# Reading the interface of a minibinder against PhnG

The target is the protein PhnG from Bacteroidota: MQDQDYILCECELQLLEAFVVTLETTVEVQLVKQPALCMTMIQAEDSVEFQPFYLGEALTTECELLVNGTRGIGICLGDEPVRAYCIAFIDAYSQLSDVPMQPVADFLSQQAAIIEHNAKIENDLILRTKVDFKLMEQD

The starting design is a 75-residue minibinder: SSRFARALRLGLKQAKSATGDSEIVAEILRRAEEIQPDLEADASEEVVERVAEVFREYLPNNSDAADLFLYVWNN

Folding the sequences together gives this model.
Amino acid sequence: MQDQDYILCECELQLLEAFVVTLETTVEVQLVKQPALCMTMIQAEDSVEFQPFYLGEALTTECELLVNGTRGIGICLGDEPVRAYCIAFIDAYSQLSDVPMQPVADFLSQQAAIIEHNAKIENDLILRTKVDFKLMEQD
Amino acid sequence: SSRFARALRLGLKQAKSATGDSEIVAEILRRAEEIQPDLEADASEEVVERVAEVFREYLPNNSDAADLFLYVWNN
Repeated sequence: MQDQDYILCECELQLLEAFVVTLETTVEVQLVKQPALCMTMIQAEDSVEFQPFYLGEALTTECELLVNGTRGIGICLGDEPVRAYCIAFIDAYSQLSDVPMQPVADFLSQQAAIIEHNAKIENDLILRTKVDFKLMEQD
Repeated sequence: SSRFARALRLGLKQAKSATGDSEIVAEILRRAEEIQPDLEADASEEVVERVAEVFREYLPNNSDAADLFLYVWNN
């Protein structure tokens, strides 16, 4: 299965929200840190000197909450408050021991399949329209 | 869900988290329904601002719910 964070960041927001709403009726949610924009410095380590260096900044939306007292955290690129909330919710929900996990597994599997299908369609289009590198340089 | 309903839902969740009081949340929802009877319909900016004021009326010492409602509506 594709990584949960990847799937939840890539899936259609309307489908994600609708799924989360179906689960919300069975649990208690408390926002600890409501969805908000964050500016994160992107760091890397120099492979020669092992010193940090900075690549730039990324805009993220971050949310922290409790589901039945269990903490979940959602982070996504860009300005997407609802997506950050939904990711945090599923992160917390998936850690619970007394709720059905099959609906989450099914949703993630369904979304992974959709994402994979769309990627295949896009790749096929790229291959059909791909231009030789030498031909592109002539232009 | 409509853009308005989505924003209202998250605002109400913050109101519940801030107060722990389901009756306050129910009051805010009822007032919002007086302003916009069909929560799934398109909302004007005037409707949105009136609903934000309802959050502020019931939560005068904590603007987080009104702020989240407006943030979600704008995105």

All structures and changes in binding described here come from computation, not from measurement.

The binder meets the target mainly through helices 1 and 4. Helix 1 lies across a hydrophobic patch formed by target Leu31, Val82 and Tyr85, bordered by the acidic Glu17, Glu24 and Glu28. Binder Leu10 rests on the patch, while binder Arg6, Arg9, Lys13 and Lys16 form salt bridges along the border. Helix 4 covers the target loop containing Gln34 and Pro35 and reaches on to Asp79 and Pro81.

Each variant makes one substitution in the current lead, the best design so far, and is judged against it.

## Helix 4 and the target's prolines

L68V, in binder helix 4, is predicted to be strongly deleterious. Leu68 sits against target Gln34 and Pro35, and with valine in its place the binder has no reliably modelled position on the target. Valine is shorter and branches close to the backbone, so it may fall short of the loop while also suiting the helix less well.

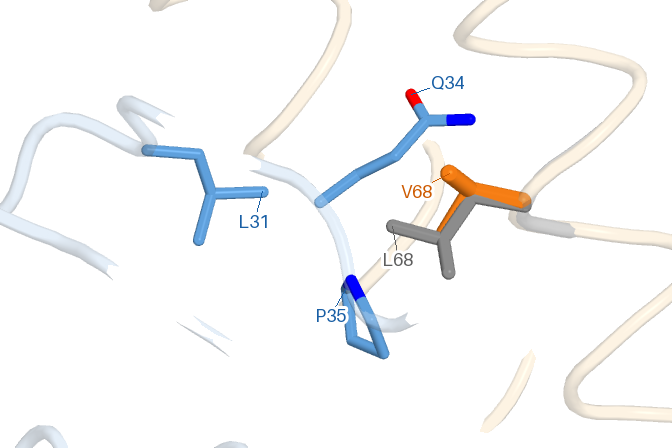
L68V is shown with the old side chain in gray, the new one in orange, and target Leu31, Gln34 and Pro35 in blue. Each close-up shows one of several predicted models, with close polar atoms joined by dashes; the text follows the consensus of the predictions, so the two can differ.

One turn along the helix, Y71L is predicted to be deleterious. Binder Tyr71 lies against target Asp79 and Pro81 and forms a hydrogen bond with Asp79. Leucine still touches Pro81 and reaches target Leu37, but lets go of Asp79. Meanwhile, contact with target Val82 passes from binder Leu10 to binder Val72. The new hydrophobic contact apparently does not make up for losing a polar one.

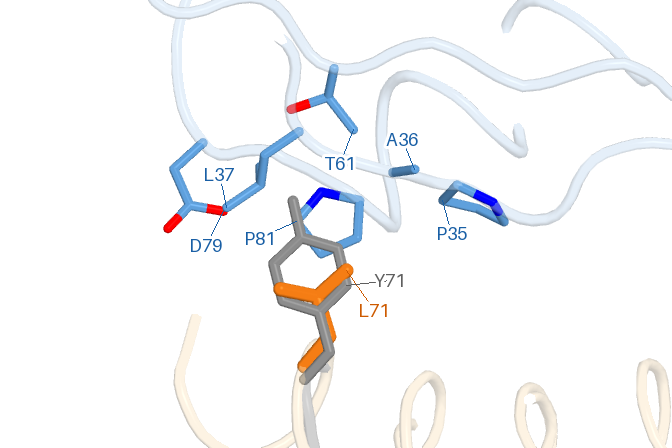
Y71L is shown among target Pro35, Leu37, Asp79 and Pro81.

At the same position, Y71W has a deleterious predicted effect. The model gives no trustworthy placement for this variant, so what becomes of the contacts with target Asp79 and Pro81 is unknown. Tryptophan is bulkier than tyrosine and lacks its hydroxyl, and the result suggests that an aromatic ring alone is not enough. The current lead keeps Tyr71.

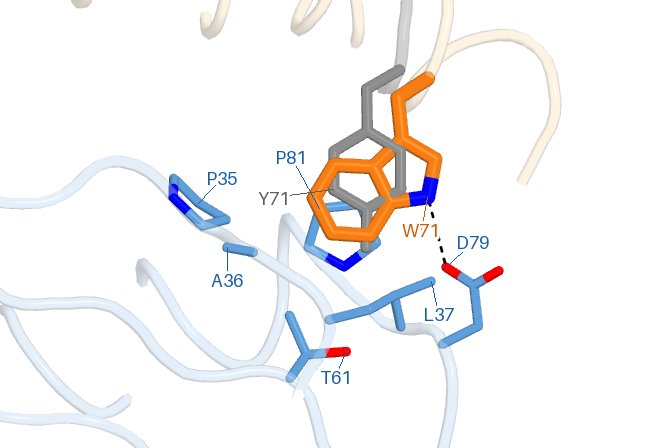
Y71W appears beside target Pro35, Leu37, Asp79 and Pro81.

## A binder loop outside the site

L39V, in a binder loop, is predicted to be beneficial and joins the current lead. Neither leucine nor valine makes a lasting contact with the target here, so the interface does not explain the gain.

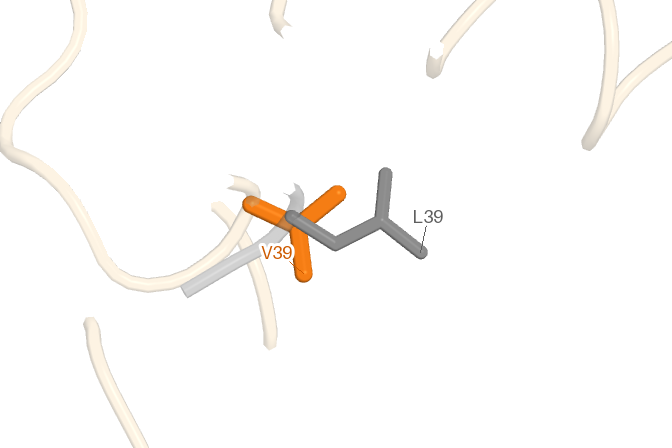
L39V is shown with no target residue near enough to draw.

## Around target Glu17, Leu31 and Gln34

For R6Q, early in binder helix 1, the predicted effect is beneficial. Arg6 forms a salt bridge with target Glu17 and rests against Glu17 and Val82. Glutamine preserves that packing and replaces the salt bridge with a hydrogen bond, while the backbone of binder Ser1 gains a hydrogen bond to Glu17.

Binder Arg9 already pairs with this glutamate, so a smaller, uncharged neighbor may reduce crowding of positive charge and let the N-terminus approach. Gln6 is carried forward.

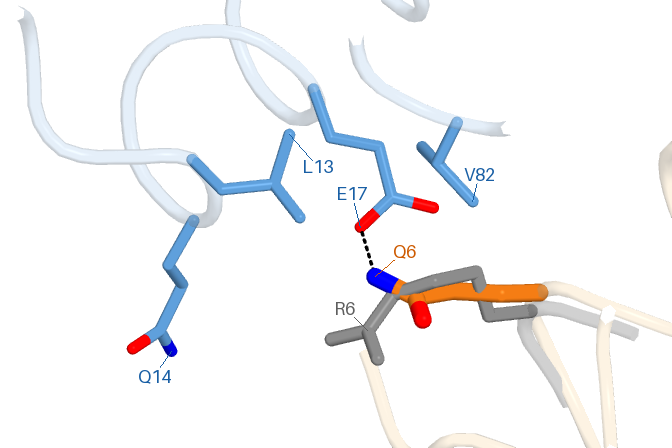
R6Q is shown with target Leu13, Gln14, Glu17 and Val82.

Back in helix 4, L68R is predicted to be strongly deleterious. Where binder Leu68 fits against target Gln34 and Pro35, the arginine variant cannot be placed with confidence. A long, charged side chain is probably costly to bury against a loop segment that offers it no acidic partner.

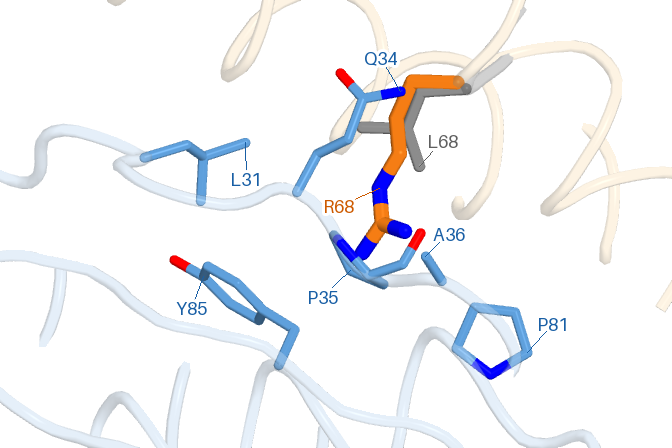
L68R, laid onto the earlier design's pose, is shown near target Leu31, Gln34, Pro35, Pro81 and Tyr85.

K13I, in the middle of helix 1, is predicted to be beneficial. Binder Lys13 forms a salt bridge with target Glu24 and leans on Tyr85. Isoleucine gives up the bridge and nestles against both target Leu31 and Tyr85. Glu24 still has a partner, because binder Arg9 recovers the salt bridge it makes there in the starting design.

The likely lesson is that position 13 belongs to the hydrophobic patch, even though a long side chain can reach an acid from it. Ile13 enters the current lead.

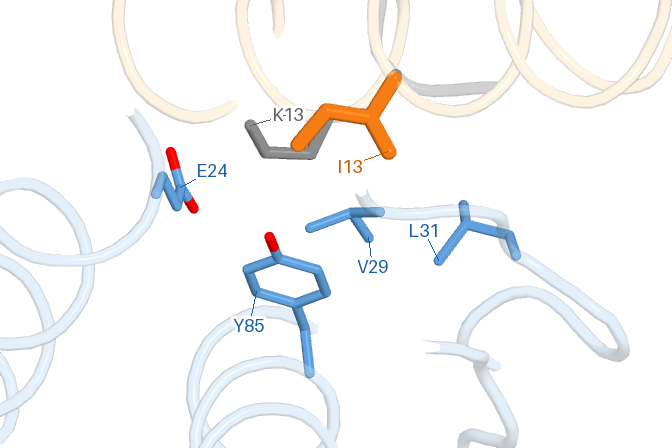
K13I is shown facing target Glu24, Val29, Leu31 and Tyr85.

The helix 4 substitution L68Y comes out as strongly deleterious in the prediction. Tyrosine keeps leucine's contacts with target Gln34 and Pro35 and adds Leu31, but the backbone of binder Asp64 loses its hydrogen bond to Gln34. The larger ring may shift the helix against the loop. Touching more of the target does not necessarily mean fitting it better.

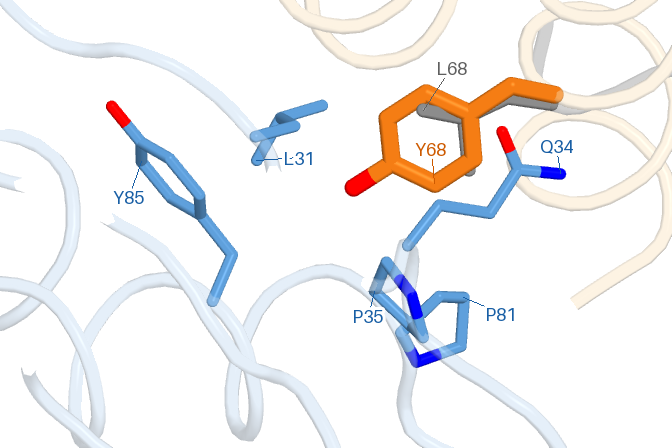
L68Y appears with target Leu31, Gln34, Pro35, Pro81 and Tyr85.

## Helix 3, outside the site

E49R reverses a charge in binder helix 3 and is predicted to be neutral. Neither side chain engages the target consistently, which fits the lack of effect. The current lead retains Glu49.

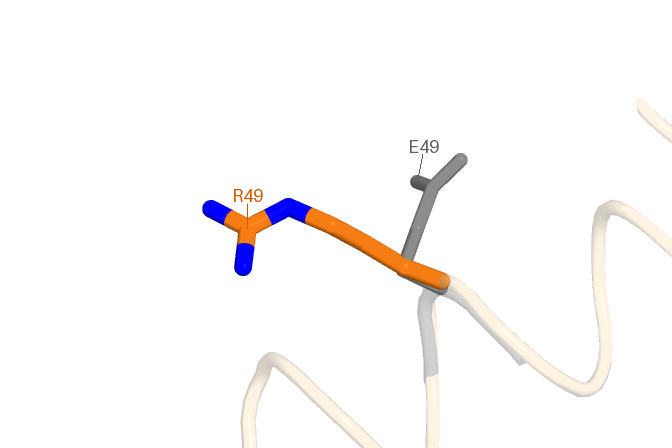
E49R is shown with no target residue in drawing range.

## Helix 1 beside target Glu24 and Glu28

I13R is predicted to be strongly deleterious. Binder Ile13 contacts target Leu31 and Tyr85, whereas arginine runs along Val29 and Leu31 and forms a salt bridge with Glu24. Binder Arg9 loses its own bridge to Glu24, although binder Ser1 picks up a hydrogen bond to target Glu17.

The new salt bridge thus replaces an existing one, while position 13 leaves Tyr85. Together with K13I, this suggests that a positive residue here competes with Arg9 and covers the patch less well than isoleucine.

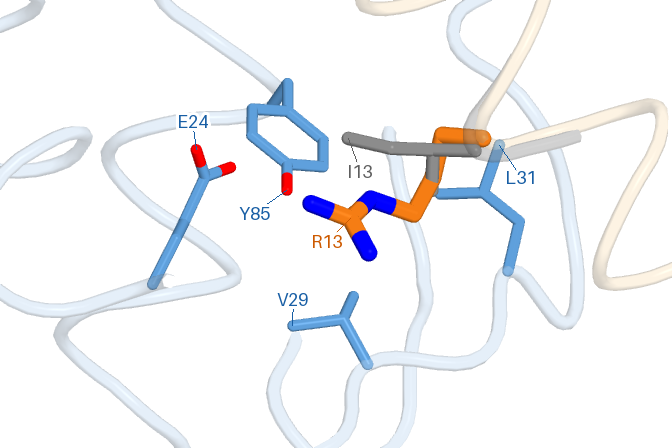
I13R is shown with target Glu24, Val29, Leu31 and Tyr85.

A turn farther along helix 1, K16A has a strongly deleterious predicted effect. Binder Lys16 forms a salt bridge with target Glu28, which alanine cannot do, and the variant yields no dependable model of the complex. That charge pair may anchor this end of the helix, though alanine removes length as well as charge.

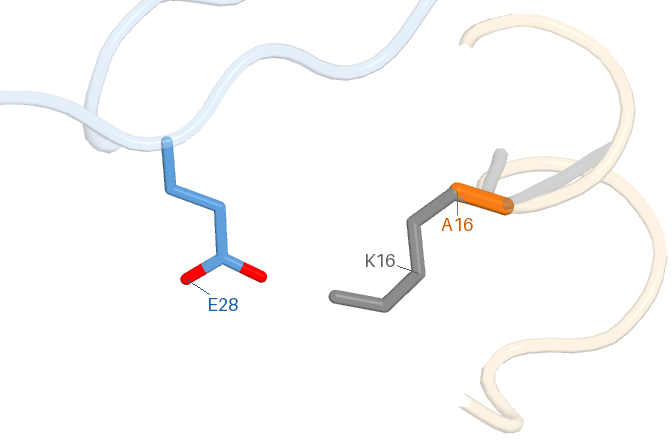
K16A, laid onto the earlier design's pose, is shown opposite target Glu28.

## The loop at binder position 39

V39L restores the original loop residue and is predicted to be neutral. Again, neither residue has a persistent contact with the target. Val39 stays, but since reversing it costs nothing evident in this background, its earlier benefit is a weak basis for a design rule.

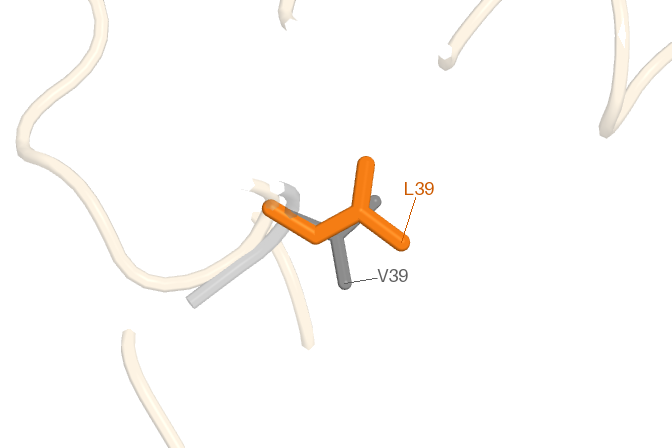
V39L is shown with no target residue close enough to include.

## Helix 4 along target Gln34 and Pro35

L68I exchanges leucine for its isomer and is predicted to be deleterious. Both side chains touch target Gln34 and Pro35, so the contacts alone do not explain the difference. Branching next to the backbone may worsen the fit or strain the helix. Valine, arginine, tyrosine and isoleucine all fall short, which points to a preference for leucine's particular shape.

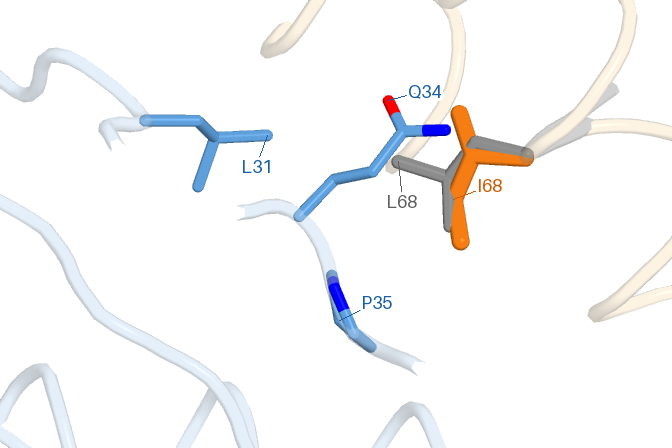
L68I is shown against target Leu31, Gln34 and Pro35.

For Y71K, the prediction is neutral. In the current lead, binder Tyr71 lies against target Pro35, Asp79 and Pro81 and hydrogen-bonds to Asp79. Lysine instead bonds to target Gln34 and the backbone of Pro35. Binder Gln14 gains a hydrogen bond to target Gln34, and binder Asn75 gains one to the backbone of target Asp79, while binder Gln6 loses touch with target Val82.

These polar contacts seem to compensate for the missing ring. Considering leucine and tryptophan too, the position may favor a side chain that can place a hydrogen-bonding tip without excess bulk. Tyr71 remains in the current lead.

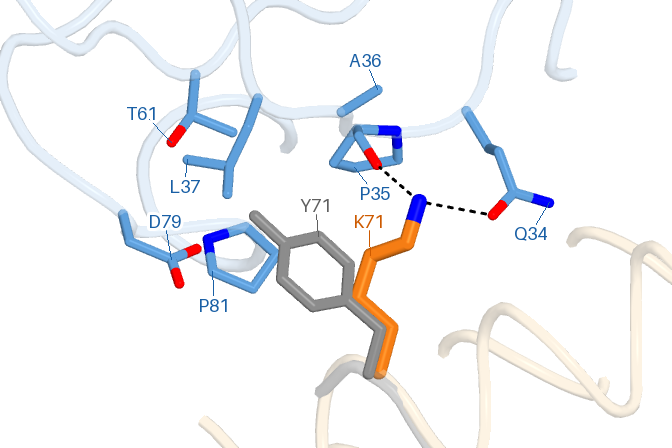
Y71K appears among target Gln34, Pro35, Leu37, Asp79 and Pro81.

## Along target Glu17 and Val21

At the binder's N-terminus, S1M is predicted to be neutral. The backbone of Ser1 hydrogen-bonds to target Glu17, whereas methionine only grazes Glu17 and Val21. Chain ends are often mobile, so the lost bond may contribute little. Ser1 is kept.

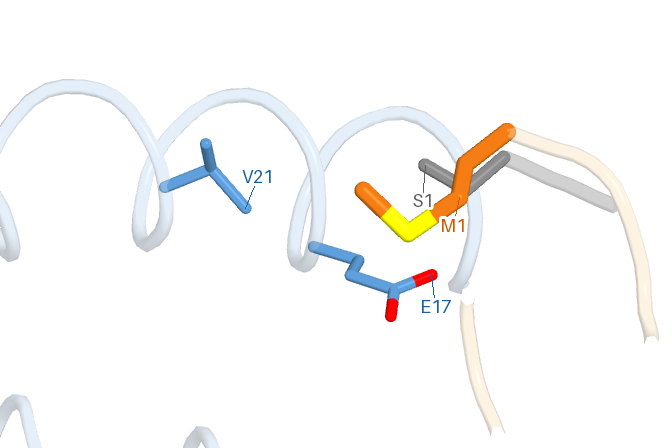
S1M is shown near target Glu17 and Val21.

R9Q, in helix 1, is predicted to be strongly deleterious. Binder Arg9 lies against target Glu17 and Val21 and forms salt bridges with Glu17 and Glu24. Glutamine manages only a hydrogen bond to Glu24. Binder Ser1 gains a hydrogen bond to Glu17, but the backbone of binder Asp64 loses its bond to target Gln34.

The exchange that helps at position 6 therefore hurts at position 9, probably because arginine's reach and charge are needed here to span the glutamates. Arg9 stays.

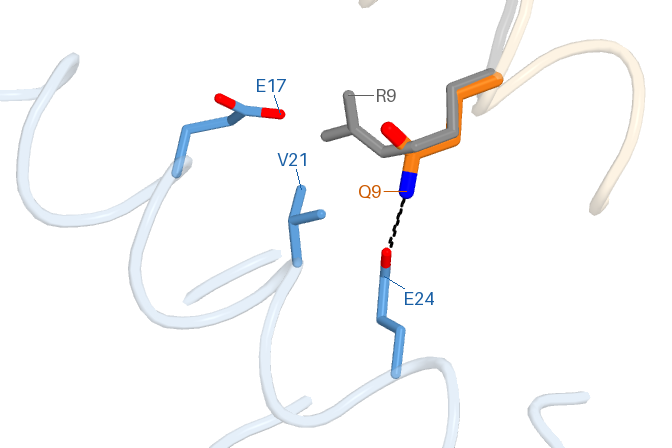
R9Q is shown with target Glu17, Val21 and Glu24.

## The whole interface

The best design carries R6Q, K13I and L39V, and is predicted to bind far better than the starting design, with a confidently modelled interface.

Its sequence is: SSRFAQALRLGLIQAKSATGDSEIVAEILRRAEEIQPDVEADASEEVVERVAEVFREYLPNNSDAADLFLYVWNN

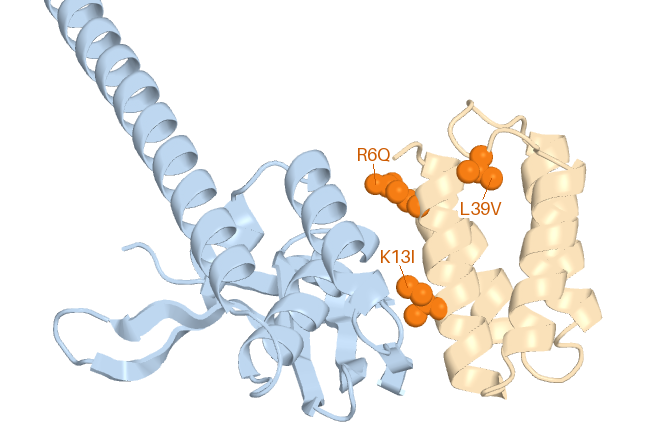
The final complex is shown with the target in pale blue, the binder in pale orange, and the side chains changed by R6Q, K13I and L39V as orange spheres.

On binder helix 1, the predictions favor selectively placed positive charge: Arg9 between target Glu17 and Glu24, and Lys16 opposite Glu28. They prefer uncharged glutamine to arginine at position 6, and hydrophobic isoleucine at position 13, against target Leu31 and Tyr85. Binder Leu10, Gln14 and Ser17 complete this face, although no variant tests them.

On helix 4, the predictions favor leucine at position 68, against target Gln34 and Pro35, and a hydrogen-bonding side chain at position 71, where tyrosine and lysine fare about equally. The backbone bond from binder Asp64 to target Gln34 may also be worth preserving, since it disappears with both L68Y and R9Q.

By these predictions, a binder for PhnG should avoid losing the long, positive side chains at positions 9 and 16, placing one at position 13, altering the size or branching of Leu68, or using leucine or tryptophan at position 71.